# A nanobody against a helical face of a Streptomyces M50 metallopeptidase

The surface covered by this nanobody belongs to an M50 family metallopeptidase from Streptomyces. It is mostly helical, with a loop along one edge. A tryptophan, a leucine and a glycine form a nonpolar patch, and acidic and basic side chains lie nearby. All structures and outcomes described here are computed, and none comes from a laboratory measurement.

Target sequence: MSDLRRAAEHEAAHAICAHVLGVRVRAVEVRSNGSGRTYYSREAWGAPRQMAPTTAAGDLWEREFSILPYIDEACSDLRDFERNHGLGALWQAERTARQILTRHRADVLRLADRLEREHFVRFT

Starting nanobody: EVQLVESGGGLVQPGRSLTLSCAASGFTFSNSLMGWYRQAPGKQRELVAAILGRISMYADSVKGRFTISRDNAKNSIYLQMNSLRPEDTALYYCAAIPSKSDTLYWGQGTQVTVSS

Predicted complex (target, then binder):
């Protein structure tokens, strides 16, 4: 089981959700140790209604959409979500993200395939 | 009615351990996000640990020392607090976001004091 593939799908879910909601994604990065990051434009941080579903999308993908076994590792999405939005808003954010990920599942998997090969994808 | 009742707080010396418990009622427990928050005097309430399904998450300041756990049969969560420090002194609150709820519910809090 590849930590790289899990990270690629996780970050791709963030990126696709952001894109669908009109938040510009500058780049996505993954590392073989299972870490990754999605880089957004500065405007993202003034758009909490779009960023809350985007922030929730990575863990949601792993939990409900991925065919990979779900591994209980420390996940930064919940911490980032609490810091930026408050956990009280989580289920509402997940409802929005779920609709997007359901509709765009193939896009997430395609970007994850590319991330697994390239480790860094720029969208500018 | 959602109810969260914390217990297990107390006065302990630095380096010792405590276990907090939170008994929940009034909602479907097994699919809810549960957590522990704490508030020290003059500070904002901060997340200590959260659990959803098999996923657990910790604040950096407690990682490696505290463990959150869940017992669905008893509708309870626990916080095992090891290697306690004076900085851990706070009122500890159980928190819940029931499945399909947009509301964060709080318990009354249980005091933990770490002092010589």
């Amino acid at each position: 089981m590849s930590d790289l593939r899990r990270a690629a799908e996780h970050e791709a879910a963030h990126a696709i959700c952001a894109h669908v909601l009109g938040v510009r994604v500058r780049a996505v990065e993954v590392r073989s140790n299972g870490s990754g990051r999605t880089y957004y434009s500065r405007e993202a941080w003034g758009a909490p209604r779009q960023m809350a579903p985007t922030t929730a999308a990575g863990d949601l993908w792993e939990r409900e959409f991925s065919i990979l076994p779900y591994i209980d590792e420390a996940c930064s999405d919940l911490r980032d979500f609490e810091r930026n939005h408050g956990l009280g808003a989580l289920w509402q954010a997940e409802r929005t993200a779920r609709q997007i990920l359901t509709r765009h599942r193939a896009d997430v998997l395609r970007l994850a395939d590319r991330l697994e090969r390239e480790h860094f994808v720029r969208f500018t | 009615e959602v109810q969260l009742v914390e217990s297990g707080g107390g006065l302990v010396q630095p380096g010792r351990s405590l276990t907090l418990s939170c008994a929940a009622s009034g909602f479907t427990f097994s699919n809810s996000l549960m957590g522990w928050y704490r508030q020290a005097p003059g500070k904002q309430r901060e997340l200590v640990a959260a659990i959803l399904g098999r996923i657990s998450m910790y604040a950096d300041s407690v990682k490696g020392r505290f463990t959150i756990s869940r017992d669905n049969a008893k509708n309870s969560i626990y916080l095992q607090m090891n290697s306690l420090r004076p900085e851990d002194t706070a009122l500890y609150y159980c928190a819940a976001i029931p499945s399909k709820s947009d509301t964060l519910y709080w318990g009354q809090g249980t005091q933990v004091t770490v002092s010589s």

Residues are numbered sequentially along each chain, without an antibody numbering scheme. In the starting model, binder L33 in CDR1, L52 in CDR2 and I97 in CDR3 gather around target W91, which also forms hydrogen bonds with the backbone of binder I97 and P98. The framework residues Y37 and L47 meet target E82. In CDR2, I55 rests on target Y70, and M57 on target L78 and R79. Salt bridges join binder D60 to target R79 and binder D102 to target R95.

## CDR3 beside target L87 and G88

The first design carries I97V, and its predicted affinity is higher than that of the start. Like isoleucine, valine lies against target L87, G88 and W91 and keeps the backbone hydrogen bond to W91. Elsewhere, the backbone of binder Y58 gains a hydrogen bond to target R79. A branched side chain one carbon smaller may let the surfaces settle together more easily, although the local contacts show no difference. V97 is carried forward.

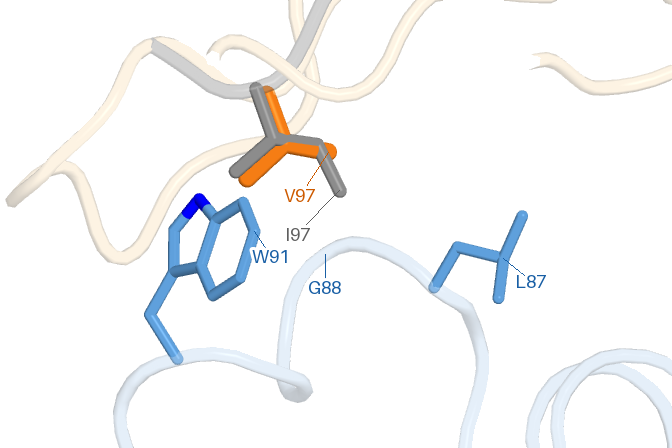
Binder mutation I97V beside target L87, G88 and W91, with the old side chain in gray, the new one in orange and target residues in blue. These views use one predicted model apiece and draw its polar contacts as dashes; the text goes by what most predictions agree on, which may be fewer bonds.

With L104E, the next design ranks far lower than the best design so far. Both leucine and glutamate only graze target G88, but binder Y37 loses its hydrogen bond to target E82. A new charge near a nonpolar surface may disturb the fit, though the slight contact at position 104 does not explain so large a drop.

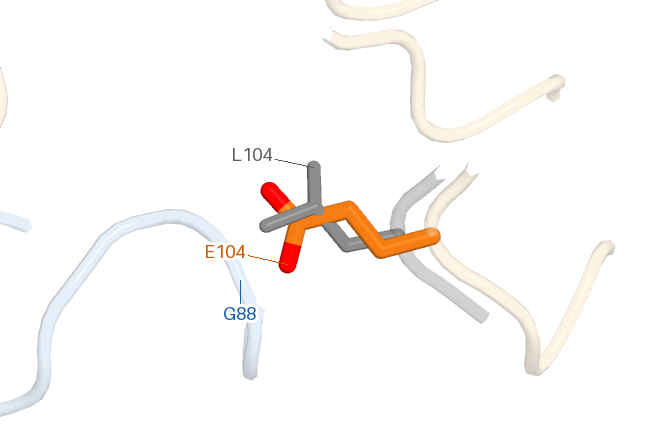
L104E near target G88, with the old binder laid onto the new pose.

## The edge loop and the nonpolar patch

Combining I55G, V97I and S99P makes predicted binding stronger. Binder position 55 gives up its packing against target Y70, and the glycine backbone instead forms a hydrogen bond with the backbone of target D72. The restored I97 holds target L87 and W91 but no longer presses on G88, while P99, like the serine before it, only brushes W91.

Other contacts shift too. Binder R54 gains a salt bridge with target D72, binder T103 bonds backbone to backbone with target G88, and binder L33 trades target L87 for L78. Glycine may allow CDR2 to approach the target loop more closely, but this comparison cannot divide the credit. All three mutations are carried forward.

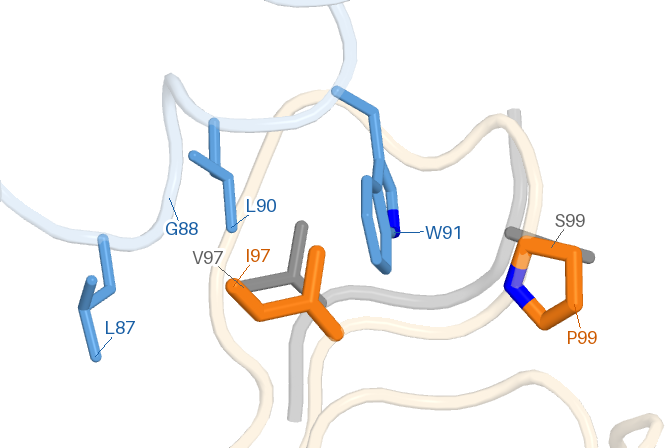
V97I and S99P with target L87, G88, L90 and W91.

The set L33I, G55S and I97Q is strongly disfavored by the calculation. No reliable placement of the binder emerges, so its new contacts are unknown. Previously, binder L33 and I97 both leaned on target W91, and binder G55 bonded to target D72. Altered branching at 33, an added side chain at 55 or a polar amide at 97 could each be responsible.

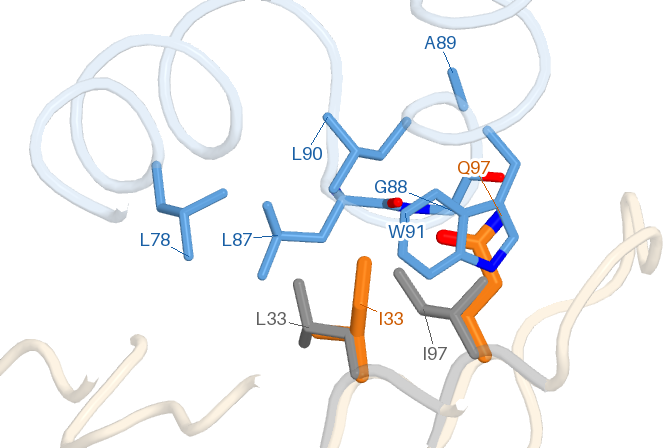
I97Q and L33I near target L78, L87, G88 and W91, with the variant laid onto the earlier design's pose.

When G55I is made alone, predicted affinity falls steeply. The complex in which glycine bonded to the backbone of target D72 gives way to an uncertain pose. This isolates the value of glycine in this background, perhaps for its small size or backbone freedom. The starting nanobody does accommodate I55, and differs from this design only in having serine at 99, so the effect appears to depend on context.

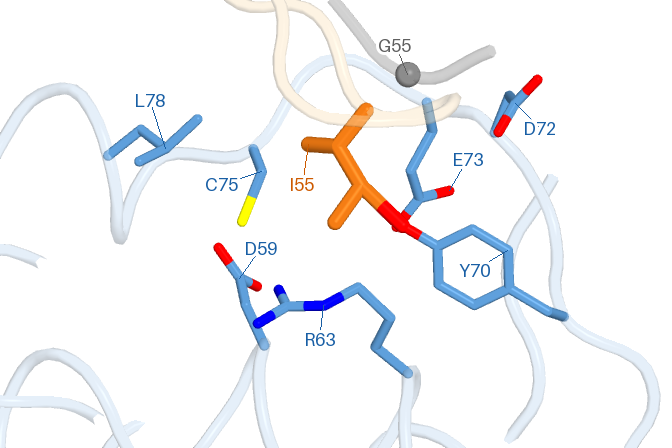
G55I with target residues including R63, Y70, D72 and E73.

I97Y gives much weaker predicted binding. Where isoleucine packed against target L87 and W91 and made a backbone hydrogen bond to W91, tyrosine merely skims L87 and G88. Binder L33, L52 and P98 also lose their hold on W91. The aromatic ring is probably too large for this space and displaces its neighbors from the tryptophan.

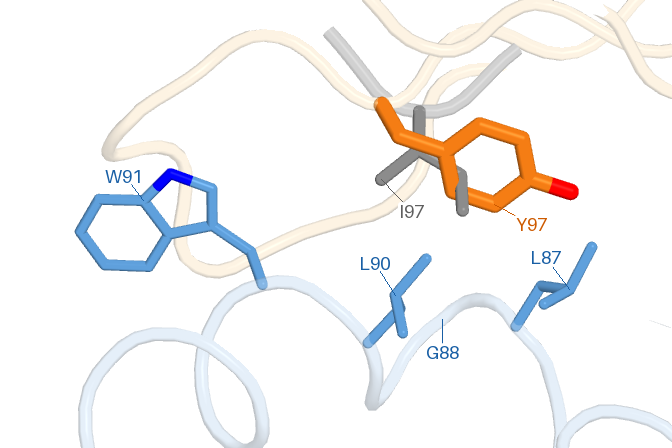
I97Y beside target L87, G88, L90 and W91.

## The CDRs along the helix bearing target W91

A design with S32Q, Y58G and D102E ranks far below the best design so far. Binder position 32 has no lasting target contact with either side chain. G58 makes a backbone hydrogen bond to target R79, which the tyrosine touched only lightly. E102 loses the aspartate's salt bridge with target R95 and sits loosely by G88 and Q92.

The nonpolar contacts also rearrange. Binder L33 leaves target L78 and W91 for L87, binder L52 leaves W91, and binder K100 moves against it. Losing the leucines from the tryptophan is a plausible cause, but no single mutation can be blamed.

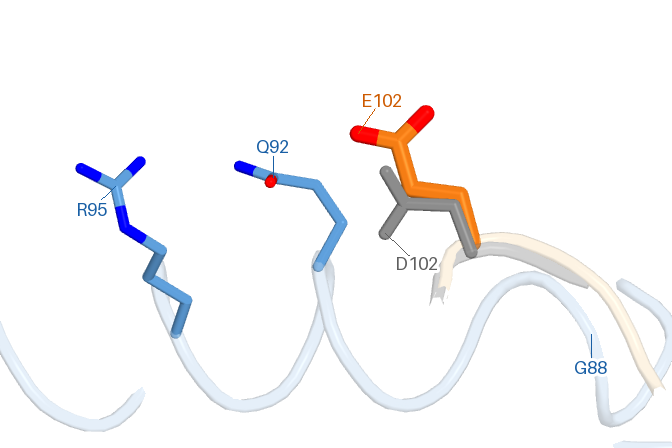
D102E with target G88, Q92 and R95.

I97V, now made alongside G55 and P99, raises predicted affinity. Valine keeps the isoleucine's contacts with target L87 and W91 and adds packing against G88. Binder L33 returns from target L78 to L87. The gain comes even though binder R54 loses its salt bridge with target D72 and binder L104 its packing on L87. Because target G88 has no side chain, a compact residue may be able to nestle close to the helix there. The best design so far now carries G55, V97 and P99.

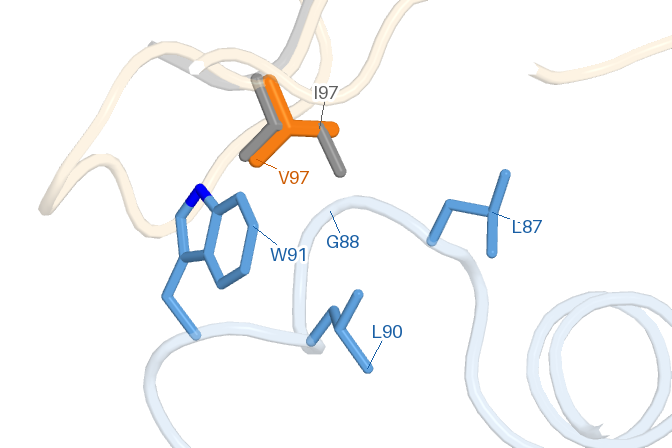
I97V with target L87, G88, L90 and W91.

Predicted affinity is much lower with N31Y, R54L and T103N together. Binder position 31 remains at the fringe of target W91. Binder R54 lightly touched the target loop from Y70 to E73, whereas leucine brushes only D72. N103 lacks the backbone hydrogen bond that threonine made with target G88. In addition, binder L33 comes off W91, and binder D102 parts from target R95. The damage may therefore be indirect, and the three mutations cannot be separated.

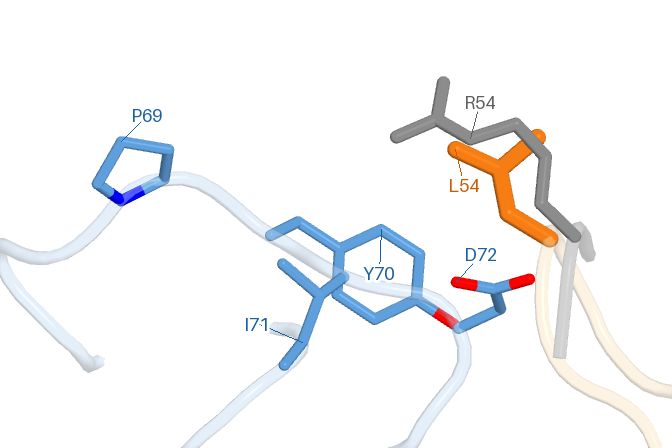
R54L beside target P69, Y70, I71 and D72.

Next come G53S, V97P and K100Y, which the calculation heavily disfavors. Neither glycine nor serine at binder position 53 steadily contacts the target. P97 retains only a light touch on target L87, losing the valine's packing and its backbone hydrogen bond to W91. Y100 lies against W91, which the lysine scarcely reached, and binder L52 and L104 gain packing on target L78 and G88, respectively. However, binder L33, L52 and P98 all lose their contacts with W91. Proline restricts the backbone and has no amide hydrogen, which makes it a reasonable suspect, although the other mutations may contribute.

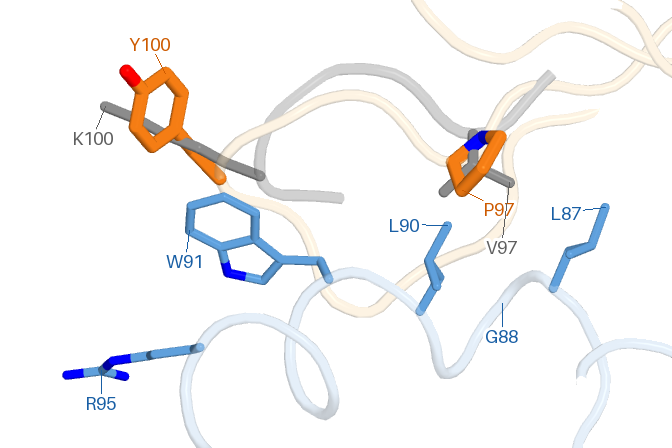
V97P and K100Y near target L87, G88, W91 and R95.

L52D on its own ranks far lower. Leucine at this CDR2 position rests against target R63 and W91, while the aspartate design has no dependable pose. An acid might seem a natural partner for the arginine, but aspartate offers little nonpolar surface and is costly to remove from water. The position probably needs a side chain that can cover the tryptophan.

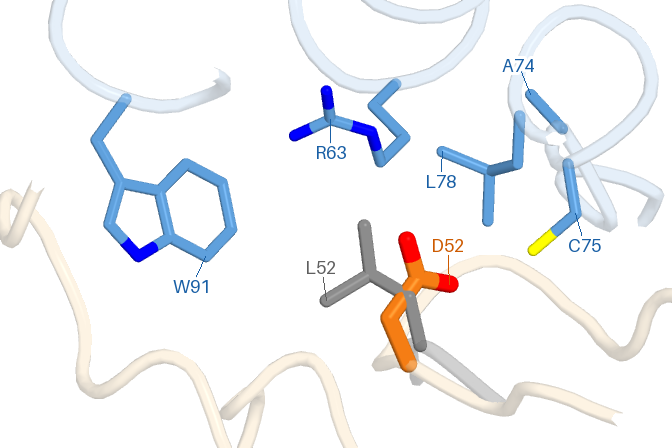
L52D near target R63, L78 and W91, with the variant laid onto the earlier design's pose.

## CDR3 and CDR1 around target G88, W91 and R95

Made alone, K100Y leaves predicted affinity about the same. Lysine has glancing contact with target W91 and R95, and tyrosine with W91 only. Binder K63 also comes near the like-charged target R79. Position 100 seems to contribute little, which suggests that the earlier triple mutant suffered from G53S, V97P or the combination. K100 is retained.

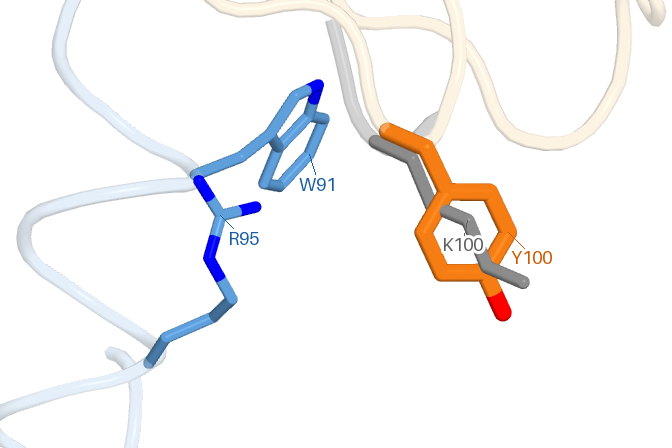
K100Y with target W91 and R95.

The D102G design ranks roughly level with the best design so far. The salt bridge to target R95 disappears, glycine only grazes target G88, and binder R54 gains packing against target D72. Either that new contact compensates, or the salt bridge is worth little, as is common for ion pairs exposed to water. Its loss alone is thus unlikely to explain the earlier large drops. The mutation is not carried forward.

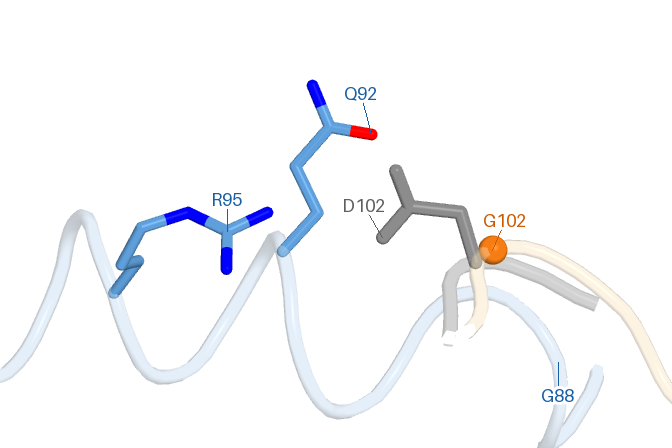
D102G beside target G88, Q92 and R95.

With P98L, predicted binding is weaker. The proline backbone made a hydrogen bond to target W91, whereas leucine hardly touches that residue, and binder L33 loses its packing there as well. Proline probably helps by holding CDR3 in a shape that presents the backbone to the tryptophan, a role that a larger nonpolar side chain does not fill.

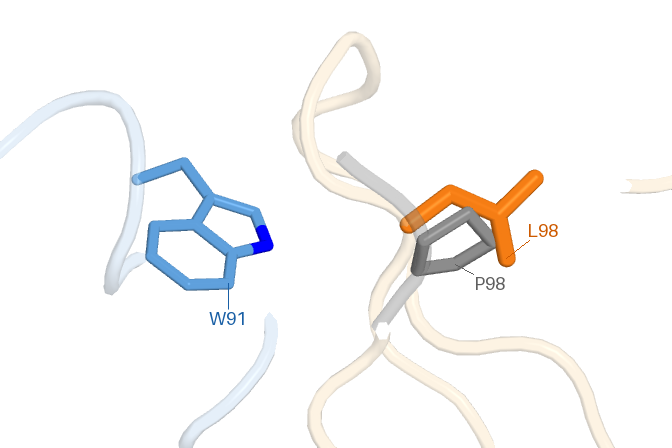
P98L next to target W91.

T103E is neither favored nor disfavored to any clear degree by the calculation. The threonine's backbone hydrogen bond with target G88 gives way to a faint contact, and binder K63 again approaches target R79. That hydrogen bond appears dispensable, so its loss is a poor explanation for the fall of the design containing T103N. T103 stays in place.

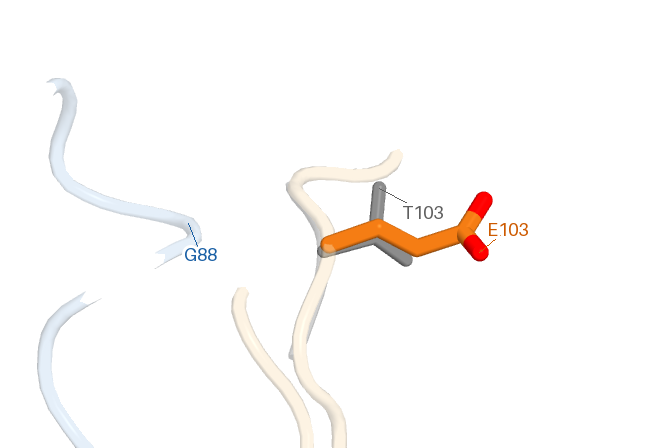
T103E next to target G88.

After L33Q in CDR1, predicted affinity falls sharply. Leucine spans target L87 and W91, but the glutamine design cannot be placed with confidence. The likely reason is that a polar amide sheds water on entering this nonpolar patch and finds too little hydrogen bonding in return.

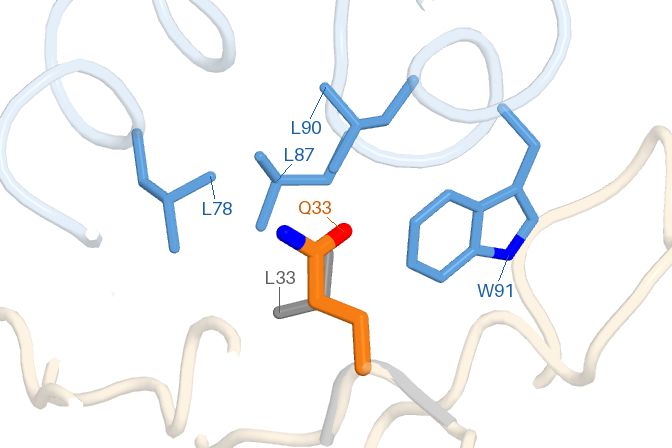
L33Q near target L78, L87, L90 and W91, with the variant laid onto the earlier design's pose.

## The whole interface

The best design overall carries I55G, I97V and S99P. It ranks far higher than the starting nanobody, and its interface is modelled with moderate confidence.

Final nanobody: EVQLVESGGGLVQPGRSLTLSCAASGFTFSNSLMGWYRQAPGKQRELVAAILGRGSMYADSVKGRFTISRDNAKNSIYLQMNSLRPEDTALYYCAAVPPKSDTLYWGQGTQVTVSS

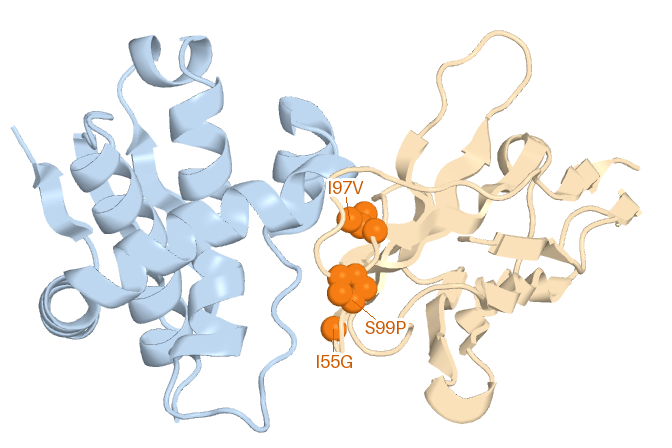
The final complex, with the target in pale blue, the binder in pale orange and the side chains that differ from the start as orange spheres.

The predictions favor, above all, a close nonpolar fit around target W91, L87 and G88. The binder supplies it with leucines at 33 and 52, a compact valine at 97 in preference to isoleucine, and a proline at 98 whose backbone bonds to W91. Every design in which binder L33 leaves W91 ranks lower. Glycine is favored at binder position 55, at least alongside P99, although its bond to target D72 is not among the final model's main contacts. The contribution of P99 itself is not established.

Binder Y37 and L47 against target E82, together with binder M57, Y58 and D60 against target R79, complete the interface, but none is tested by a single mutation. Binder positions 100, 102 and 103 each accept a very different side chain with little change in predicted affinity. The changes to avoid, according to the calculation, are polar or charged residues at 33 and 52, a bulky ring at 97, a return to isoleucine at 55, leucine in place of proline at 98, and glutamate at 104.